# A nanobody against a Ruminococcus NusG family protein

The target was a Ruminococcus protein of the NusG transcription termination/antitermination family, possibly just one domain of it. Nothing was tested at the bench: all structures and effects on binding are computed predictions.

Target sequence: MWYALRCSSGEAVDILQLSRRFITKGKIQDIFTFTFDRMKRYQGQWHIENALMFPNYIFLESKDEDINSDELKQCWDFVKAEDVPNTLFKVLPEEERFLRSLCDSSHHLKLSRGYICDGITHIDEGPLRGLECYIRKIDRHKRMARLEVPLHYVNNTMWAGLEIFYKS

Starting nanobody: QVQLVETGGGLVQAGGSLRLSCATSGFTLGFYATGWYRQAPGKERELVASILVFGRLYYADSVKGRFTISRDNAKNTISLEMNSLKPDDTAVYYCNIESINSIRDNNWGQGTQVTVSS

Predicted starting complex, target first:
Amino acid sequence: MWYALRCSSGEAVDILQLSRRFITKGKIQDIFTFTFDRMKRYQGQWHIENALMFPNYIFLESKDEDINSDELKQCWDFVKAEDVPNTLFKVLPEEERFLRSLCDSSHHLKLSRGYICDGITHIDEGPLRGLECYIRKIDRHKRMARLEVPLHYVNNTMWAGLEIFYKS
Amino acid sequence: QVQLVETGGGLVQAGGSLRLSCATSGFTLGFYATGWYRQAPGKERELVASILVFGRLYYADSVKGRFTISRDNAKNTISLEMNSLKPDDTAVYYCNIESINSIRDNNWGQGTQVTVSS
Repeated sequence: MWYALRCSSGEAVDILQLSRRFITKGKIQDIFTFTFDRMKRYQGQWHIENALMFPNYIFLESKDEDINSDELKQCWDFVKAEDVPNTLFKVLPEEERFLRSLCDSSHHLKLSRGYICDGITHIDEGPLRGLECYIRKIDRHKRMARLEVPLHYVNNTMWAGLEIFYKS
Repeated sequence: QVQLVETGGGLVQAGGSLRLSCATSGFTLGFYATGWYRQAPGKERELVASILVFGRLYYADSVKGRFTISRDNAKNTISLEMNSLKPDDTAVYYCNIESINSIRDNNWGQGTQVTVSS
């Protein structure tokens, strides 16, 4: 079972890594986040690097569905310091299945490739195939897409790698 | 696939210094924290020092001011410079690489023994 925690802007990765230090070997099996392939150009060549799929979110994997705020307090003491006081959400089974089908076993979303024809996006390769209706913005220069997916607590916003090789 | 090899351990007198080195290979580019842990006989493994993904440094209180962690990306090495060593620092020291994607992607070396005599 997964839980999602919304963090303050720019703090999610630090909170994730520090929270793992305080995990007792009990109910929490993993603290993680999702990444995607981001293409960047430097030294005259394109490189693939990881970027955050949900920049402000951390995920918890638990054996026990009865995780409450009291049992998580040890892991999340840093969260109370600023402004993320009560945003722990249960991830629904269908949402977990969606993310597991989309990402690999390391919670990573591989690059997709496609083209645009008459204002319509077509995905030929990669995990975004079949998800075209969720694409809200494509940044061809950065080779990125913003999707609005049916995930209740991430403001329906997901980032992914998408290379458009043709536009008419 | 990921390999971590620690070197630089040994026997040293109290007040002395050692420099541990960890050669890294075979890992994919990503968000990685790197660090050093230690385990004394009969005790649990504890975090000594780490470099978080965006460069923030962490030191355990017991070593703060005496130990320095560093990373050389060109040489793919993670180092721990240990000064003013105490007998309580005696332990097996482990190098660690940890991905934000899963704790299951955590990788450990075989360890190097550090022994501090009084």

Residues are numbered sequentially along each chain, without an antibody scheme. The nanobody's CDR2 lay against the target helix bearing V13, Q17 and R21, while F31 in CDR1 rested on the target's strands. CDR3 reached from the helix to the strands and a loop at target S106, with salt bridges from E98 to target R20 and from R104 to target D30 and E61. Every swap below was in the nanobody.

Step 1. N101T and S102Y changed neighbors in CDR3. N101 had hydrogen-bonded to target T35 and the backbone of target S106 and H107, and S102 to target D30. The pair was predicted to weaken binding greatly. No reliable pose emerged. Threonine may have been too short, or tyrosine too bulky, to keep those bonds.

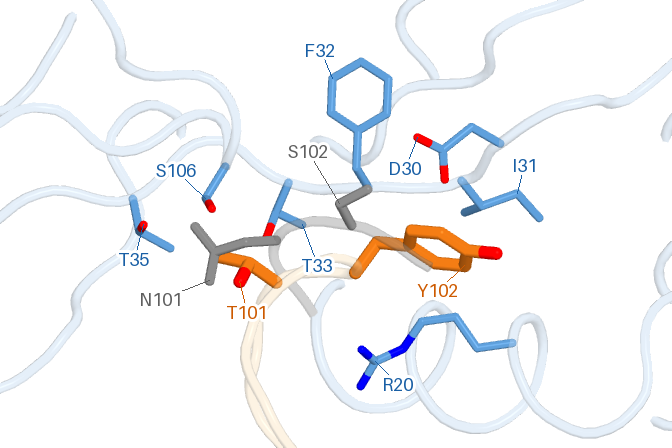
N101T and S102Y near target D30, T35 and S106, with old side chains gray, new ones orange and target residues blue. Only one of the repeated predictions is pictured each time, with dashes for its possible hydrogen bonds; the text goes by what most predictions agree on, which may be fewer bonds.

Step 2. E98Q and N101A altered the CDR3 residues that met target R20 and target T35, S106 and H107, respectively. A large predicted loss followed, with no dependable placement. Removing either the negative charge or the hydrogen-bonding amide could have been responsible.

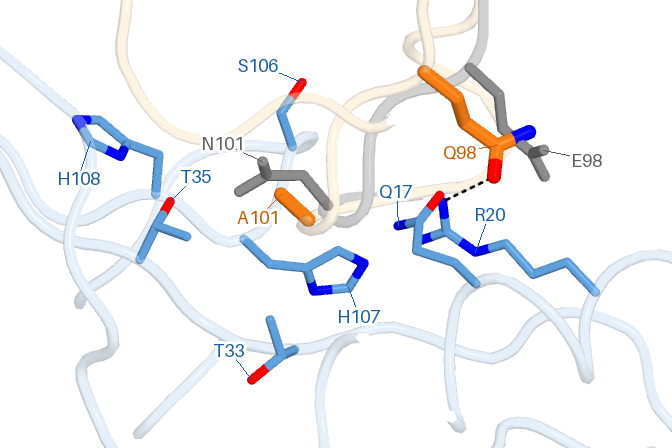
E98Q and N101A with target R20, T35, S106 and H107.

Step 3. A33S changed a CDR1 residue resting on target Q17, and S102T changed the partner of target D30. Predicted binding improved, making this the running best. S33 hydrogen-bonded to Q17, while T102 kept the D30 bond and also packed against target S106. Either small addition, a hydroxyl or a methyl, may have helped.

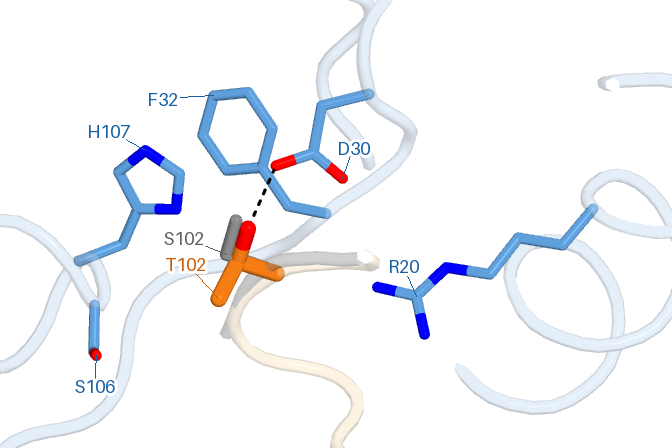
S102T with target D30, F32 and S106.

Step 4. N101L replaced the asparagine bonded to target T35 and the S106 loop. This swap alone was expected to hurt badly, and it left the pose uncertain. Leucine is similar in size but has no side-chain donor or acceptor, suggesting that this site needed the amide's hydrogen bonds.

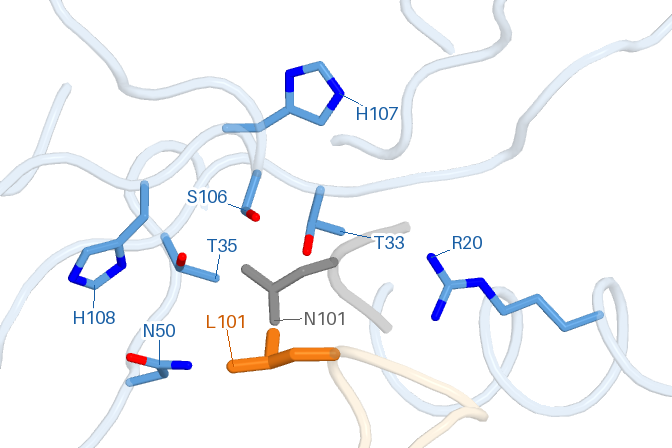
N101L with target T35, S106 and H107.

Step 5. I100S was combined with T102E. In CDR3, I100 had packed against target V13, L16, Q17 and T33, and T102 had bonded to target D30. Predicted binding fell sharply, and the nanobody could not be placed with confidence. Serine offered little hydrophobic surface, and glutamate may have been repelled by D30.

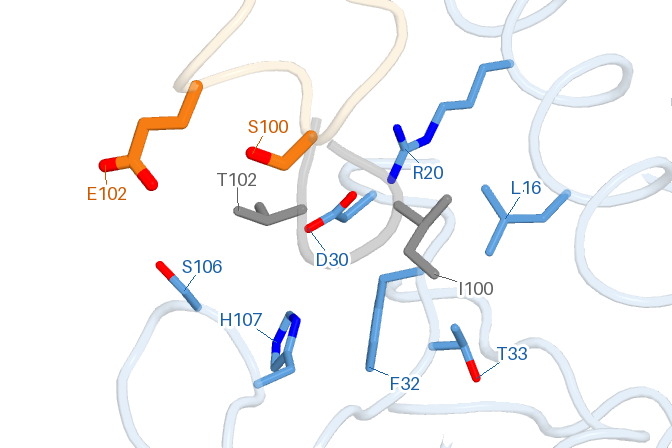
I100S and T102E, laid onto the earlier pose, with target L16, D30 and T33.

Step 6. T102K changed only the threonine beside target D30 and S106. It was predicted to weaken binding severely, and no trustworthy pose was found. A positive charge might seem to suit D30, but lysine was probably too long to replace a close hydroxyl bond.

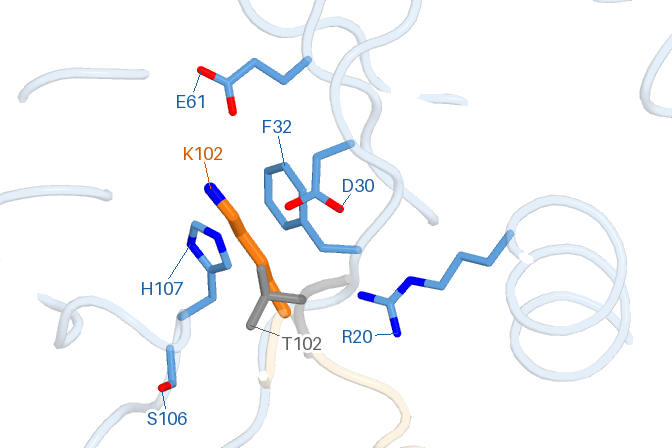
T102K with target D30, E61 and S106.

Step 7. S99I altered a CDR3 residue whose backbone hydrogen-bonded to target R20. The result was a large predicted loss, without a settled pose. That backbone contact does not itself explain the loss, though a bulky, branched side chain may have distorted the loop.

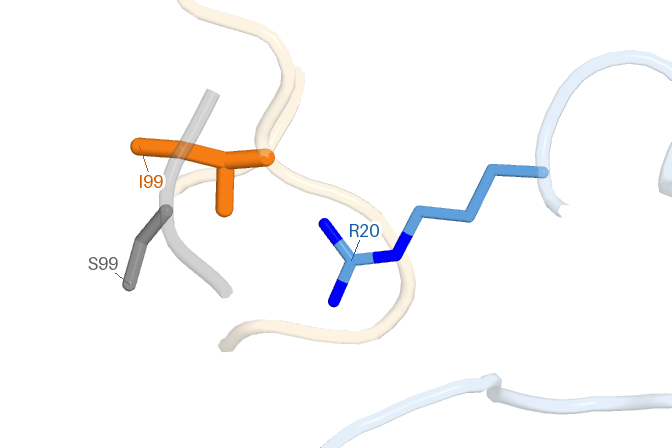
S99I, laid onto the earlier pose, with target R20.

Step 8. F31K and S33V were both in CDR1, where F31 had covered target T35, N50, A51 and L52, and S33 had bonded to target Q17. Predicted binding was reduced. K31 kept only N50, V33 merely grazed target V13 and Q17, and the CDR2 contacts rearranged. Losing the ring or the hydroxyl could each have contributed.

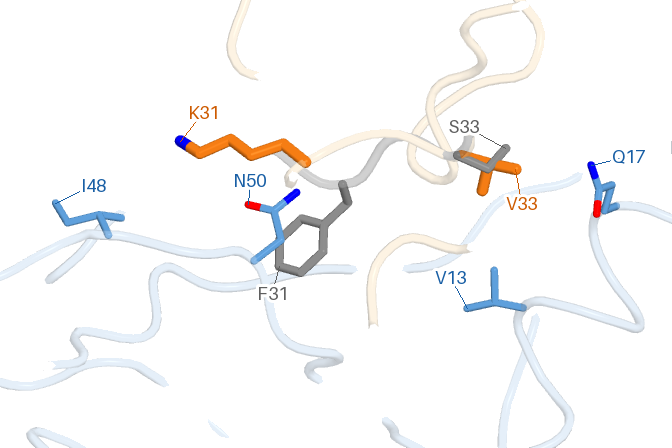
F31K and S33V with target V13, Q17 and N50, the old binder laid onto the new pose.

Step 9. V53A shortened a CDR2 residue that packed on target V13 and Q17 and bonded to Q17 through its backbone. This gave a predicted gain and became the running best. A53 kept only the backbone bond, while S33 lost its bond to Q17 and I100 its contact with target L16. The contacts do not explain the gain, but alanine may have eased crowding against the helix.

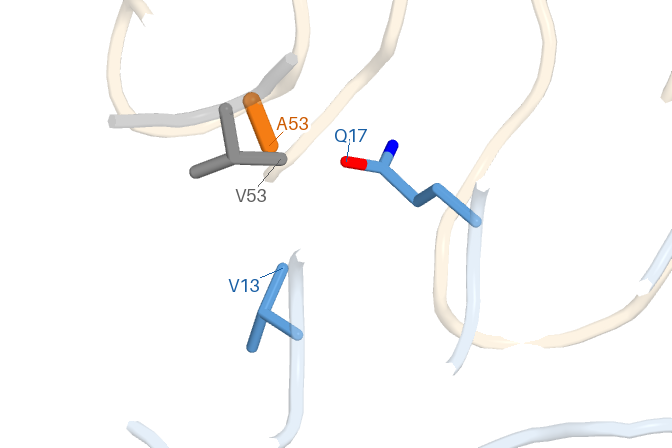
V53A with target V13 and Q17.

Step 10. F31L replaced the CDR1 ring lying on target T35, N50, A51 and L52. The swap was expected to hurt. L31 still touched the last three but lost T35, which I100 now contacted. A broad aromatic face probably covered this patch better than leucine.

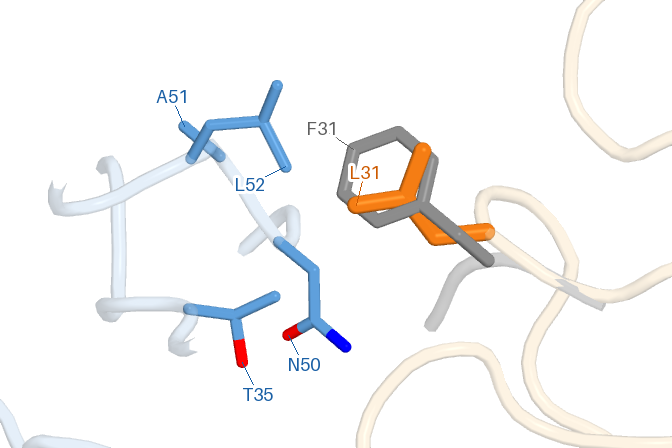
F31L with target T35, N50, A51 and L52.

Step 11. I100Y enlarged the CDR3 residue that packed on target V13, Q17 and T33 and made backbone bonds to target R20 and T33. Predicted binding was greatly reduced. Y100 kept those bonds and reached target L16, but nanobody A53 lost its bond to Q17, and nanobody L52 came off target L18. The ring may have pushed CDR2 away from the helix.

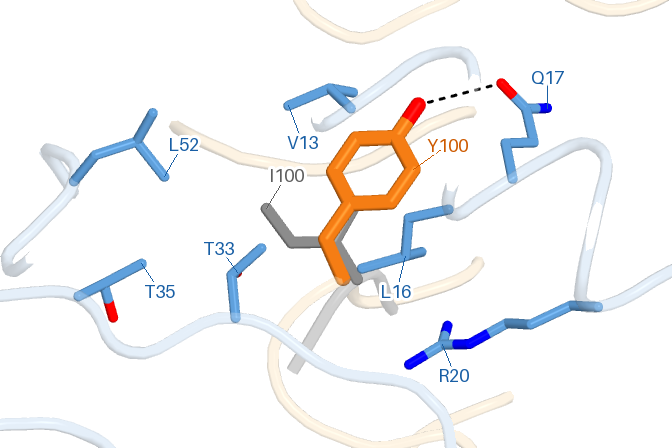
I100Y with target V13, L16, Q17 and T33.

Step 12. E98Q and I100G changed the salt-bridge partner of target R20 and the isoleucine between helix and strands. Together they were predicted to weaken binding substantially. The pose shifted: Q98 hydrogen-bonded to R20, G100 only brushed target L16, and the backbone bonds from nanobody positions 53, 99 and 100 disappeared. Glycine probably left the loop poorly anchored, though the lost charge may also have mattered.

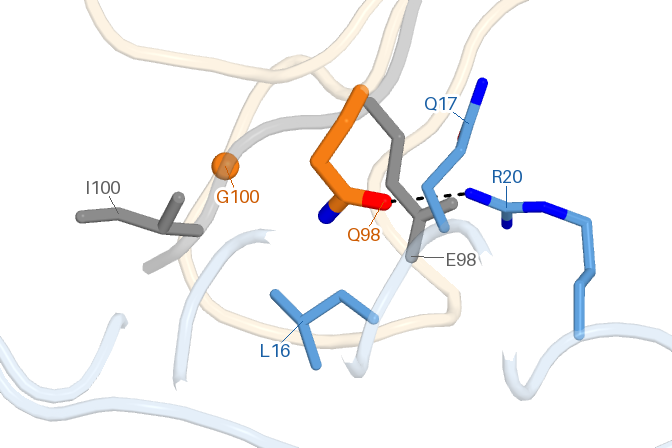
E98Q and I100G with target L16, Q17 and R20, the old binder laid onto the new pose.

Step 13. S33N came with I103Q. S33 had only skimmed target Q17, while I103 in CDR3 had packed on target R20 and D30. The outcome was a predicted loss. N33 packed on Q17, and Q103 added a bond to the backbone of target I31, but nanobody F31 left target T35, A51 and L52. Displacing that ring may have outweighed the new contacts.

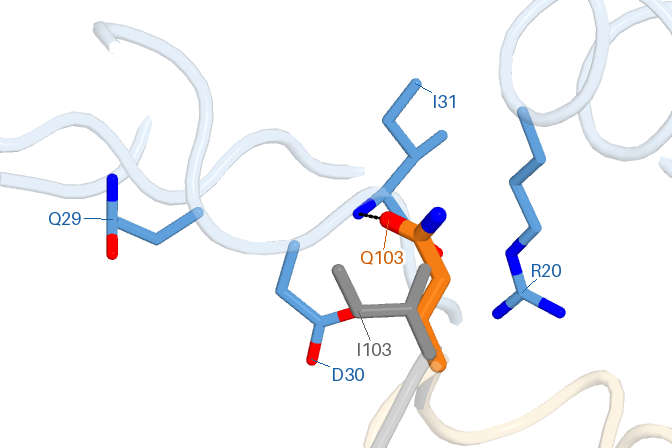
I103Q with target R20, D30 and I31.

Step 14. S33G and N101A trimmed the serine near target Q17 and the asparagine bonded to target T35 and the S106 loop. They were expected to hurt severely, and no convincing pose formed. Given step 4, losing the amide was a likely cause, although glycine could have loosened CDR1.

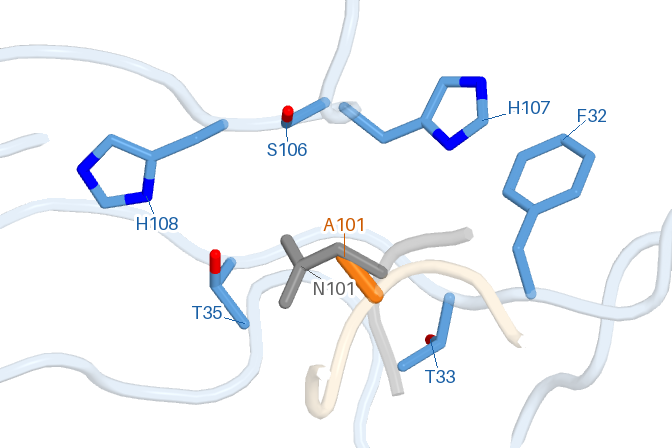
N101A, laid onto the earlier pose, with target T35, S106 and H107.

Step 15. Y32G changed a CDR1 residue hardly touching target Q17, and I103Y changed the one against target R20 and D30. Predicted binding dropped steeply, with the placement unresolved. Y32 may have supported the nanobody's own loops, or tyrosine may have been too large at 103.

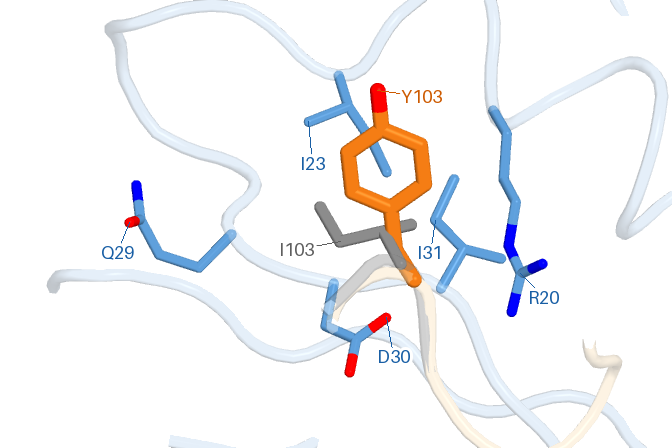
I103Y with target R20, Q29 and D30.

Step 16. I100V and T102S each removed a methyl, from the residue against target V13, Q17 and T33 and from the one bonded to target D30. A large predicted loss resulted. V100 kept its backbone bonds but packed only on T33, S102 still bonded to D30, and nanobody F31 lost target T35. Trimming both may have loosened CDR3, though these modest changes hardly explain so large a loss.

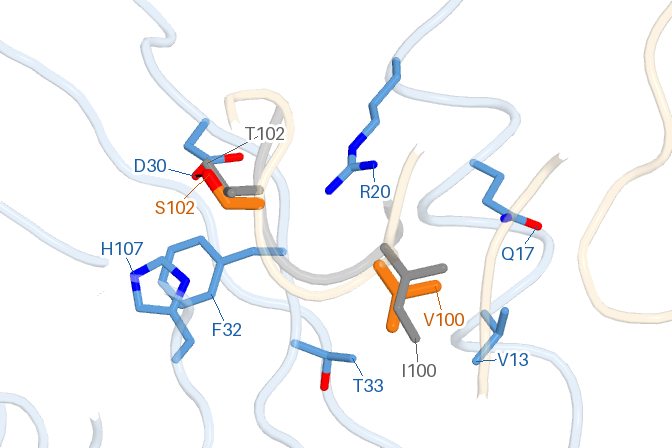
I100V and T102S with target V13, Q17, D30 and T33.

Step 17. Y32R and I103L revisited the tyrosine near target Q17 and the isoleucine on target R20 and D30. The pair was predicted to weaken binding drastically, and gave no credible pose. As in step 15, the cause could have been losing the ring at 32 or isoleucine's shape at 103.

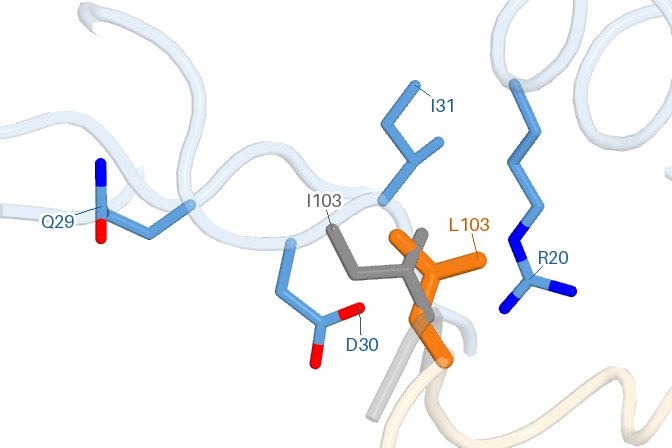
I103L with target R20, D30 and I31.

Step 18. I100V, at the site against target V13, Q17 and T33, was paired with N106T, at a CDR3 position with no stable target contact. Predicted binding improved, and this became the running best. V100 packed on target L16, Q17 and T33 and kept its backbone bonds, while nanobody L29 reached target N50. T106 made no lasting contact, so any effect was probably indirect. Valine evidently could fit alongside T102, but neither swap can be credited alone.

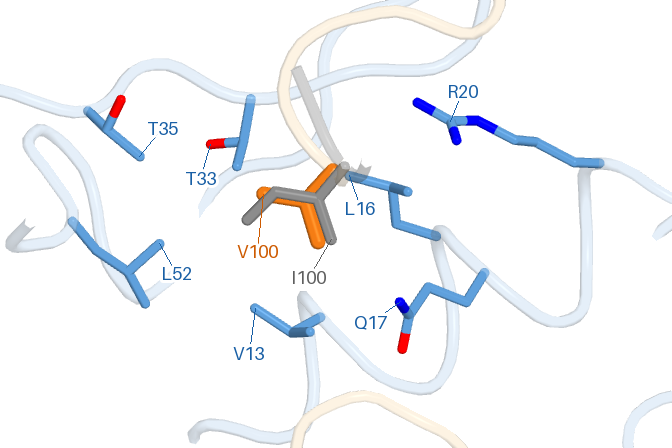
I100V with target L16, Q17, R20 and T33.

The best design overall came from step 18 and carried A33S, V53A, I100V, S102T and N106T. It showed a large predicted gain over the start, with a confidently modelled interface.

Final nanobody: QVQLVETGGGLVQAGGSLRLSCATSGFTLGFYSTGWYRQAPGKERELVASILAFGRLYYADSVKGRFTISRDNAKNTISLEMNSLKPDDTAVYYCNIESVNTIRDTNWGQGTQVTVSS

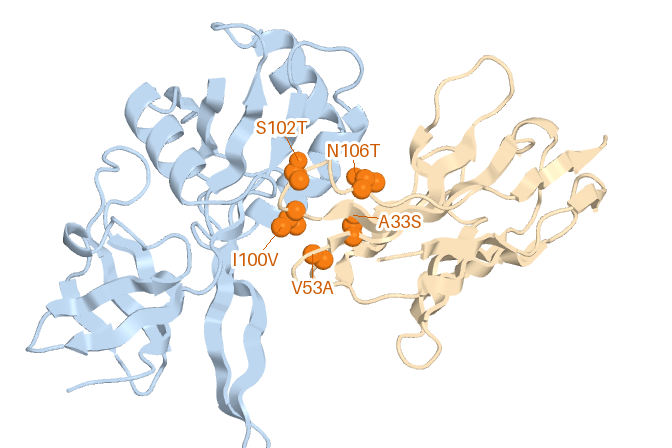
The final complex, with the target pale blue, the nanobody pale orange and side chains that differ from the start as orange spheres.

For this target, the predictions favor a closely fitted CDR3. That means a small serine at 99, valine or isoleucine at 100 between the target's helix and T33, asparagine at 101 for target T35 and the S106 loop, and threonine at 102 for target D30. The best design also kept E98 and R104 opposite complementary target charges, along with Y32 and I103, though none of these was tested alone. Outside CDR3, the predictions favor phenylalanine at 31 over the target's strands and alanine at 53 beside target Q17. They argue against bulk at 99, tyrosine at 100, losing the amide at 101, a long charged side chain at 102, and new contacts that come at the expense of F31 or the backbone bonds.